# Designing a minibinder for a Pasteurellaceae CDI immunity protein

The surface this binder covers is rich in aspartate and glutamate, spread across strands, loops and short stretches of helix, with a few hydrophobic side chains among them. It belongs to a CDI immunity protein domain-containing protein from Pasteurellaceae. All structures and binding effects described here are computed, not measured.

Target sequence: MYTQNSIPLYTAKGEDSRSPLNFFYGGTGGLDEPEFSIKSYFNIVYYEGDFLKAIYSVLVEKDGLCEEGADCYYPDMNSPFPEDHFEGVRFEIGGLCDPRYQIHVSEEICFMYFKKACERFLELHPEKEYAEFIYDILNNWEPSNMK

Starting binder, 90 residues: GKKRYTAKEVIEAAGIPDPLAEKIKANEKLSGLFQKVVDAMQDSPGDEFKKDAAASEFLRAVIAYSGDKNNALKVVKKLLRAAYYLTIDN

Here is the predicted structure of the unmutated complex.
């Protein structure tokens, strides 16, 4: 079983905003606006070196991982802010709750996007260590038990 | 705005249960950096660059203080939200 201390590290490929996730939406540039926040989240997390930590935090711990300017949140029913009392998972860019840069998805849709992002990650990082980590998580994934 | 908020007032009003919020309130350097954020929102509400610069400086200081980047980000973002809501109602 993995812990935060055992998560594999990687070096992002490329030096700029080119991301393995750009091919996730292919072709003409991906101008599909509610998905912009999810694509941007994966791009930022990948270039920060935190993609595998995000896989563990979001899919295993059920505790979204945030970067400066890119956020993934699970609901926080203890938060004083009513907008944190939601269902599913929230992805958001910019940090001031701008609806144009925010999306709420079900945990099943969140998982679908993480699976696609993991497939792209493994295209760039085909090492057995990463595949073992990723498929151990994906094959054992269950949604939150939020009763 | 007619009322000017202090960093400590905003932190108290935010009501964030995480202990990091109380530590920020008690730390003069951190609450001073948060005061710059509050001031930017009150004095320059349309200047996104100035607000972002102040917020980034505050965030980096809280990360360094906390040693827990993810928790620091979550607490700081709640504090920024509280500052925003209080200053737009003014």
């Amino acid at each position: 079983m993995y812990t935060q201390n055992s998560i594999p590290l990687y070096t992002a490929k490329g030096e700029d905003s080119r991301s393995p996730l750009n091919f996730f939406y292919g072709g003409t540039g991906g101008l599909d606006e509610p998905e912009f926040s999810i694509k941007s989240y994966f791009n930022i997390v990948y270039y920060e070196g935190d993609f595998l930590k995000a896989i563990y935090s979001v899919l295993v711990e059920k505790d979204g991982l945030c970067e400066e300017g890119a956020d993934c949140y699970y609901p926080d029913m203890n938060s004083p802010f009513p907008e944190d009392h939601f269902e599913g998972v929230r992805f958001e860019i910019g940090g001031l709750c701008d609806p144009r840069y925010q999306i709420h998805v079900s945990e099943e849709i969140c998982f679908m996007y993480f699976k696609k992002a993991c497939e792209r990650f493994l295209e760039l990082h085909p090492e057995k260590e990463y595949a073992e980590f990723i498929y151990d998580i994906l094959n054992n994934w269950e949604p939150s038990n939020m009763k | 705005g007619k009322k000017r908020y202090t960093a400590k007032e905003v932190i108290e009003a935010a009501g964030i249960p995480d202990p990091l919020a109380e530590k920020i309130k008690a730390n003069e350097k951190l609450s001073g950096l948060f005061q710059k954020v509050v001031d930017a929102m009150q004095d320059s509400p349309g200047d996104e660059f100035k607000k972002d610069a102040a917020a980034s400086e505050f965030l980096r200081a809280v990360i360094a203080y906390s040693g827990d980047k993810n928790n620091a980000l979550k607490v700081v973002k709640k504090l920024l939200r509280a500052a925003y809501y209080l200053t737009i109602d003014n």

The binder initially meets the target mainly through helix 5. Its Lys69, Lys74, Lys77, Lys78 and Arg81 form salt bridges with acidic target residues, while its Leu73 and Tyr85 add packing. From helix 4, Leu59 rests against the target's Glu68. Each variant is built on the best design so far, called the current lead, and compared with it.

## Variant 1: S56K

Under S56K, predicted affinity for the target goes up. The binder's Ser56, in helix 4, only grazes the target's Glu68, whereas lysine is long enough to pack against it. A positive charge probably also suits this acidic neighborhood. S56K is carried forward.

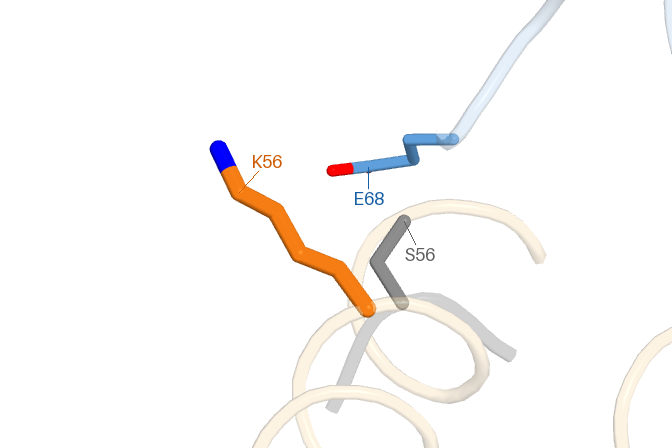
S56K beside the target's Glu68, with the old side chain in gray, the new one in orange and target residues in blue. Throughout, dashed lines are the polar contacts of just the one model drawn; the text goes by what most predictions agree on, which may be fewer bonds.

## Variant 2: K74N

Relative to the current lead, K74N weakens the modelled association. The binder's Lys74, in helix 5, forms a salt bridge with the target's Asp63, hydrogen-bonds to the backbone of Gly64 and packs against Cys66. Shorter and neutral, asparagine holds no lasting contact.

The binder also shifts, gaining some packing elsewhere but losing Asn70's backbone hydrogen bonds and the salt bridge from Lys78 to the target's Asp76. Position 74 seems to need reach, charge or both, and lysine stays.

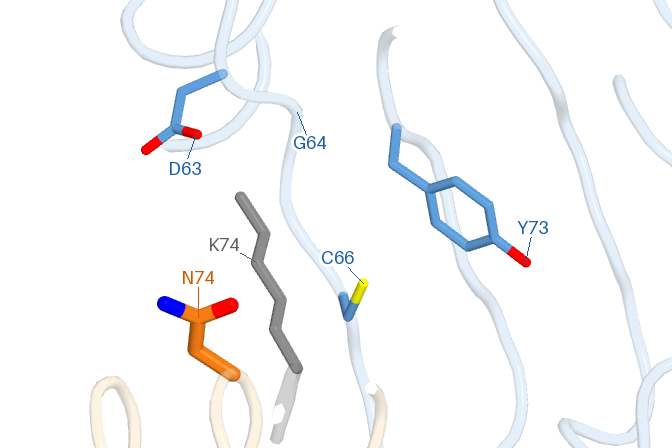
K74N with the target's Asp63, Gly64, Cys66 and Tyr73.

## Variant 3: I16V and R81Y

With I16V and R81Y in place, predicted binding is far weaker than for the current lead. The binder's Ile16 is a loop residue with no regular target contact. Its Arg81, in helix 5, packs against the target's Phe81 and Cys97 and forms salt bridges with Glu83 and Asp84, despite the like charge of Arg90 nearby.

The variant yields no reliable model of the complex. Tyrosine cannot form salt bridges, making R81Y the likelier cause, though I16V could disturb the fold. Neither is kept.

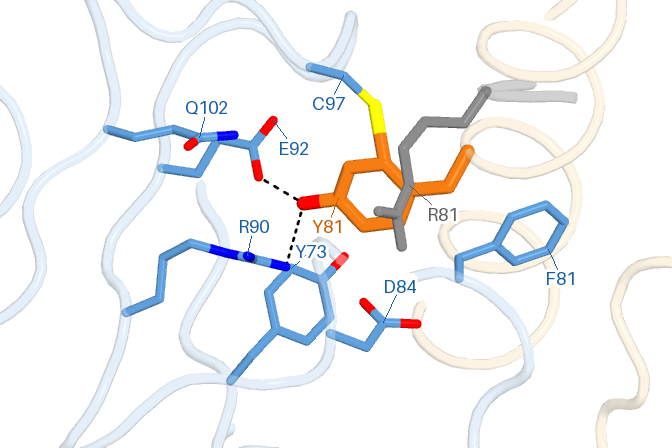
R81Y among target residues including Tyr73, Phe81, Asp84, Arg90 and Cys97.

## Variant 4: K56A and R81S

The K56A and R81S pair registers a steep drop in predicted affinity. Alanine removes the length that lets the binder's Lys56 pack against the target's Glu68. Serine strips position 81 of its charge and most of its packing surface. No dependable pose emerges, and either loss could contribute. The lead is unchanged.

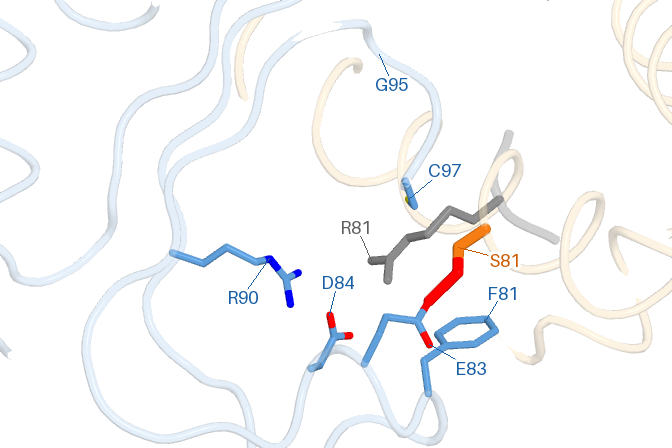
R81S facing target residues including Phe81, Glu83, Asp84 and Cys97.

## Variant 5: K69E and L73A

For K69E with L73A, the computed verdict is strongly detrimental. In helix 5, the binder's Lys69 pairs with the target's Asp50 and Glu67, while Leu73 packs against Cys66 and Glu67. The variant cannot be placed with confidence. Glutamate would plausibly turn attraction into repulsion, and alanine would leave a gap right beside it. Both edits are dropped.

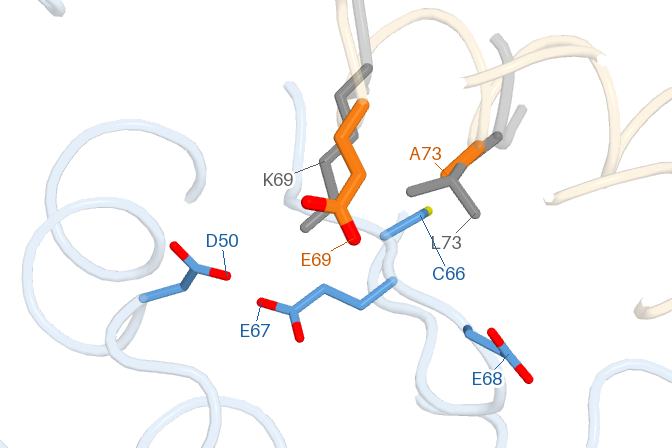
K69E and L73A near the target's Asp50, Cys66, Glu67 and Glu68.

## Variant 6: K56D and Y84I

In silico, affinity with K56D and Y84I declines sharply relative to the current lead. Aspartate puts a negative charge where the binder's Lys56 lies against the target's Glu68. The binder's Tyr84, in helix 5, has no persistent contact to lose. Repulsion is a reasonable suspect, but the bound arrangement is uncertain and the edits are not separated. The lead stands.

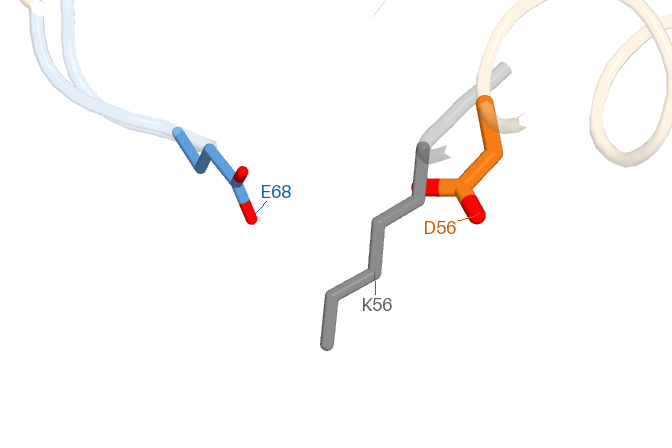
K56D next to the target's Glu68.

## Variant 7: K77W and R81K

Under K77W and R81K, expected affinity falls a long way. The binder's Lys77, in helix 5, hydrogen-bonds to the target's backbone at Glu67 and Glu68, and both packs and forms a salt bridge with Asp71. Bulky, neutral tryptophan is unlikely to reproduce that network. R81K keeps the charge but gives up arginine's broad, flat hydrogen-bonding group. No trustworthy pose results, and neither edit is retained.

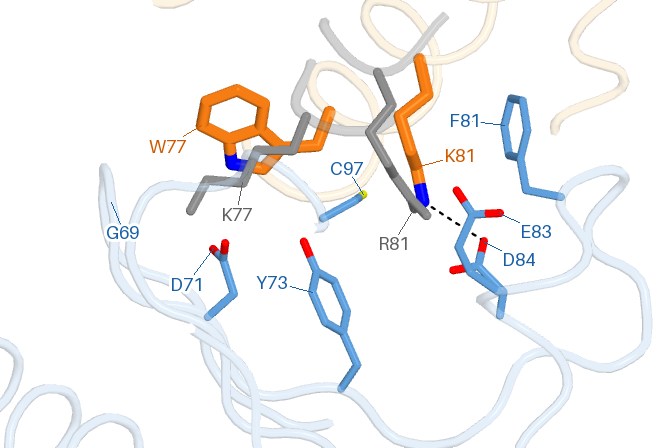
K77W and R81K with target residues including Asp71, Tyr73, Phe81, Glu83 and Asp84.

## Variant 8: A82V

Relative to the current lead, A82V greatly weakens the predicted association. The binder's Ala82, in helix 5, just brushes the target's Phe81, and with valine there is no convincing docked structure. So light a contact does not explain the loss. Valine's branched side chain may crowd the site or destabilize the helix. Alanine stays.

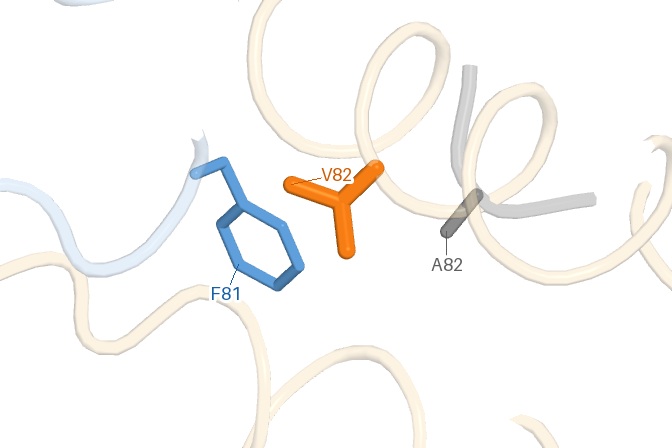
A82V beside the target's Phe81.

## Variant 9: L59F and R81L

With L59F and R81L in place, modelled binding is much weaker than for the current lead. Phenylalanine adds bulk where the binder's Leu59 packs against the target's Glu68. Leucine at 81 could preserve some packing, but not the salt bridges to the target's Glu83 and Asp84. Without a reliable pose, the blame cannot be divided. The pair is set aside.

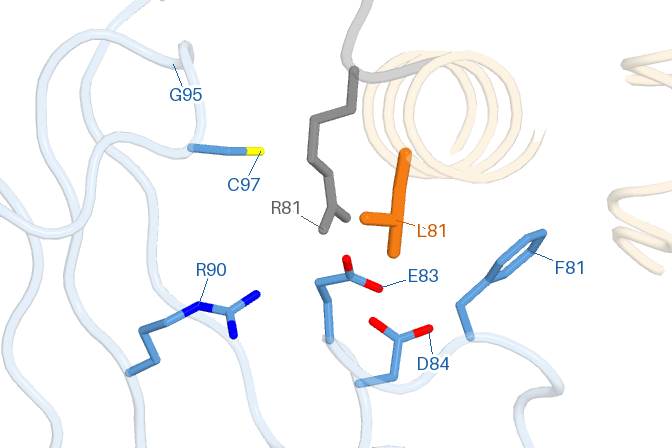
R81L with target residues including Phe81, Glu83, Asp84 and Cys97.

## Variant 10: K78Y and R81Y

K78Y with R81Y shows a large fall in computed affinity. The binder's Lys78, in helix 5, forms a salt bridge with the target's Asp76 and packs against Phe81. Replacing it along with Arg81 removes neighboring positive charges from a helix facing acidic residues, which aromatic rings apparently cannot make up for. The binding mode is unresolved, and the lead stays.

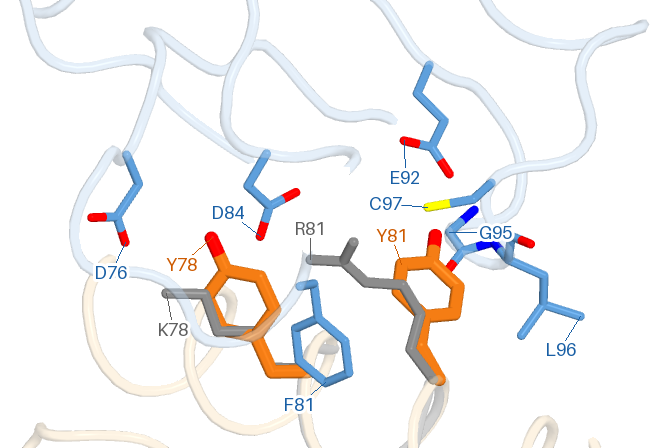
K78Y and R81Y, laid onto the earlier design's pose, near target residues including Asp76, Phe81, Asp84 and Cys97.

## Variant 11: L59H and Y85E

The prediction rates L59H with Y85E as highly detrimental. The binder's Tyr85, in helix 5, packs against the target's Phe81 and Glu83 and hydrogen-bonds to the latter. Glutamate discards the ring and would bring like charges together. Histidine, meanwhile, makes the binder's contact with the target's Glu68 more polar. No credible pose is found, and both edits are discarded.

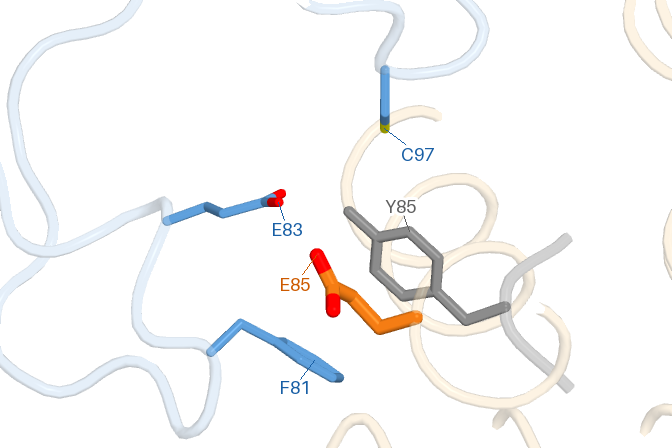
Y85E with the target's Phe81, Glu83 and Cys97.

## Variant 12: D18N and D52E

In silico, affinity with D18N and D52E improves greatly over the current lead. The binder's loop position 18 has no steady target contact before or after. In helix 4, Asp52 has none either, and Glu52 only skims the target's Leu96.

The pose shifts, so that the binder's Lys51 packs against the target's Leu96 and its Lys77 against Cys66. However, the binder's Asn70 loses its backbone hydrogen bonds, its Lys69 lets go of the target's Asp50, and its Glu48 approaches the like-charged Asp98.

These contacts do not readily explain so large a gain. D18N removes a negative charge, which may help against an acidic target, and glutamate generally favors helices more than aspartate does. Both edits are carried forward.

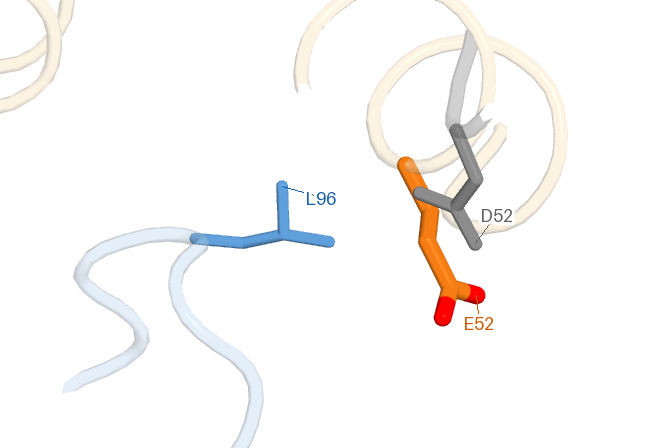
D52E near the target's Leu96.

## Variant 13: N70L and D89L

Under N70L and D89L, predicted affinity goes down steeply. The binder's Asn70, in helix 5, now has no stable contact, and leucine there packs against the target's Leu65. Binder loop position 89 has no regular contact in either form.

Elsewhere, the binder's Lys69 regains the target's Asp50, and its Tyr84 packs against Asp98 and Pro99. But the binder loses Lys51's packing, Lys56's salt bridge to the target's Glu68 and Arg81's hydrogen bond to the target's Tyr73. These losses may outweigh the new packing. Neither edit is kept.

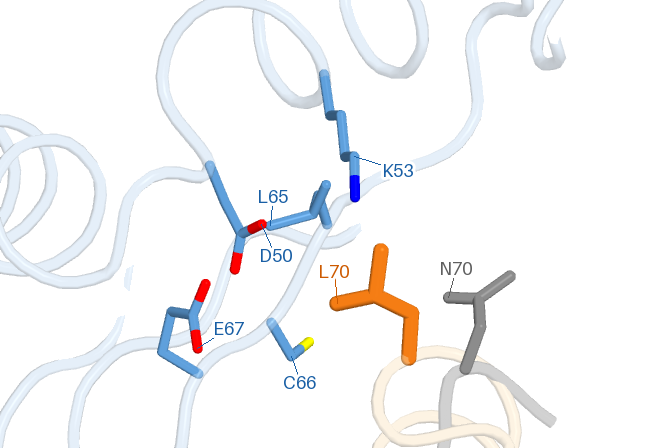
N70L with target residues including Asp50, Leu65, Cys66 and Glu67.

## Variant 14: R60K

Relative to the current lead, R60K weakens the computed association. The binder's Arg60, in helix 4, forms a salt bridge with the target's Glu68, which lysine fails to hold. The binder's Lys77 and Arg81 also lose contact with the target's Tyr73. Since charge is unchanged, arginine's reach and hydrogen-bonding geometry probably matter. Arg60 stays.

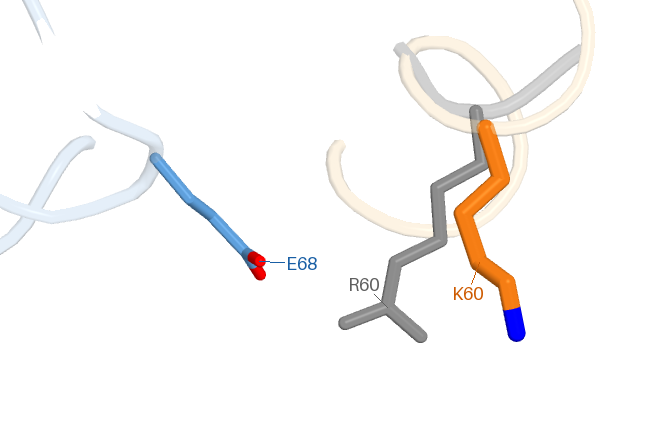
R60K beside the target's Glu68.

## Variant 15: L59V and Y84V

With L59V and Y84V in place, predicted binding is stronger than for the current lead. The binder's Tyr84 by now packs against the target's Cys97, and valine contacts both Cys97 and Leu96. At binder position 59, valine largely withdraws from the target's Glu68.

The binder's Arg60 now packs against that glutamate, its Leu73 packs against the target's Cys66, and its Lys69 recovers the salt bridge to Asp50. Lys51 and Lys56 on the binder lose their firm contacts. Smaller side chains may let the helices settle better, although neither edit can be credited alone. Both are carried forward.

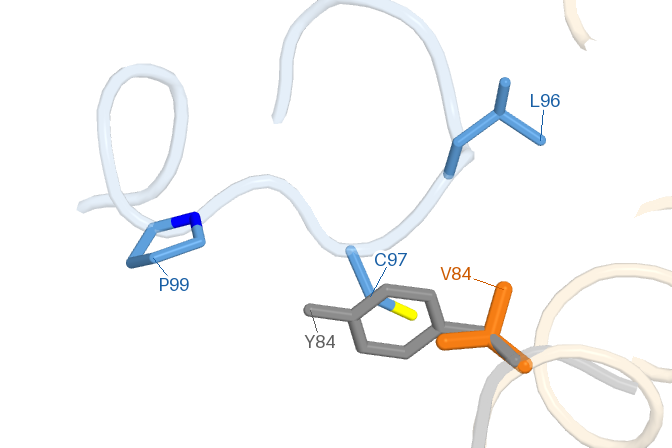
Y84V with the target's Leu96, Cys97 and Pro99.

## Variant 16: K51M and K56R

K51M with K56R brings a large drop in modelled affinity. In helix 4, Met51 packs against the target's Leu96, which Lys51 scarcely reaches. Arg56, like the lysine it replaces, only brushes the target's Glu68.

The binder gains some contacts, including a salt bridge from Lys78 to the target's Asp76. Its Lys77, however, moves onto the target's Tyr73, losing Cys66 and the backbone hydrogen bonds to Glu67 and Glu68. That exchange may be the main cost. The lead is unchanged.

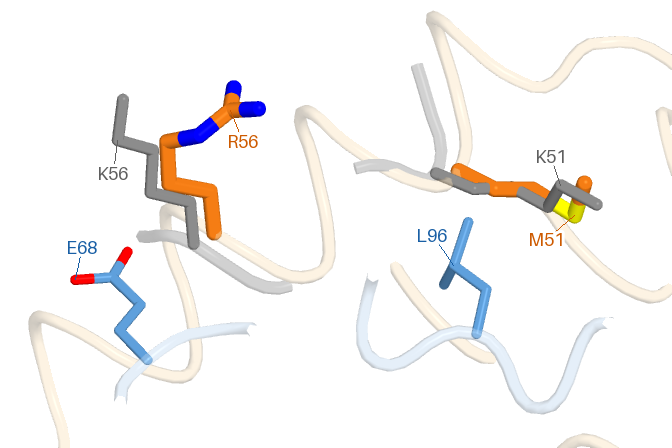
K51M and K56R with the target's Leu96 and Glu68.

## Variant 17: A14P and E52T

For A14P with E52T, the predicted effect is strongly detrimental. The binder's Ala14, in helix 1, lightly touches the target's Pro80 and Phe81, and proline packs against Phe81. Thr52, like Glu52, only grazes the target's Leu96.

As in the previous variant, the binder's Lys78 gains a salt bridge while its Lys77 trades the target's Cys66 and backbone hydrogen bonds for Tyr73. That loss may matter, as may the poorer helix propensity of proline and threonine. Neither edit is adopted.

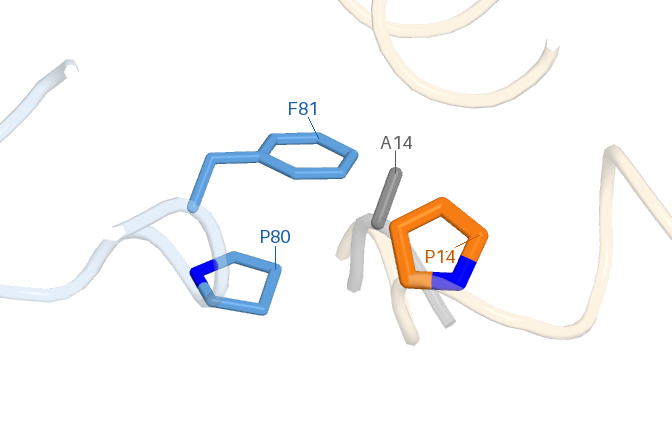
A14P near the target's Pro80 and Phe81.

## The best design

Variant 15 is the best overall, carrying D18N, D52E, S56K, L59V and Y84V. Its modelled interface is confident, and its predicted binding is far stronger than the starting design's.

Final sequence: GKKRYTAKEVIEAAGIPNPLAEKIKANEKLSGLFQKVVDAMQDSPGDEFKKEAAAKEFVRAVIAYSGDKNNALKVVKKLLRAAVYLTIDN

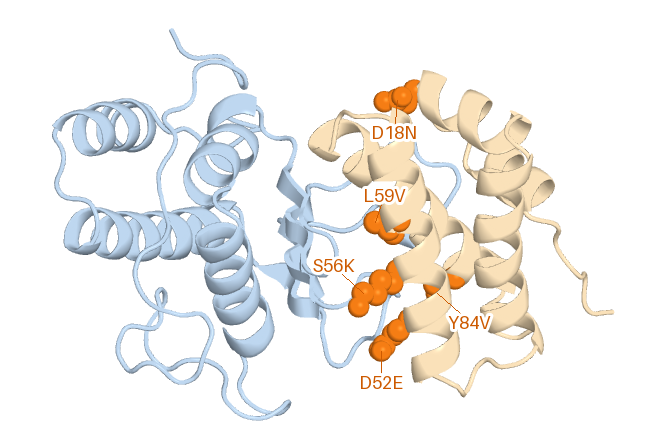
The whole final complex, with the target in pale blue, the binder in pale orange and side chains that differ from the start as orange spheres.

## What this target wants from a binder

The predictions favor long, positively charged side chains facing the target's acids. The binder's Arg60 pairs with Glu68, its Lys69 with Asp50 and Glu67, its Lys74 with Asp63, its Lys77 with Asp71 and its Arg81 with Asp84. Lys77 also grips the target's backbone. Single edits support arginine at 60 and lysine at 74. Every variant replacing Arg81 fares far worse in the models, though always alongside another edit.

They also favor well-fitted packing. The binder's Leu73 covers the target's Cys66 and Glu67, its compact Val84 meets Leu96 and Cys97, and its Ala82, Tyr85 and Leu86 gather around Phe81. Position 82 appears to need a small side chain, while Tyr85 offers both a ring and hydrogen bonds to the target's Asp84 and Arg90.

The predictions argue against acidic side chains at binder positions 56, 69 and 85, on the evidence of paired edits, and against swapping helix 5's positive charges for aromatic rings. They also disfavor extra hydrophobic contact when it comes at the expense of the established polar network, especially the backbone hydrogen bonds of the binder's Lys77.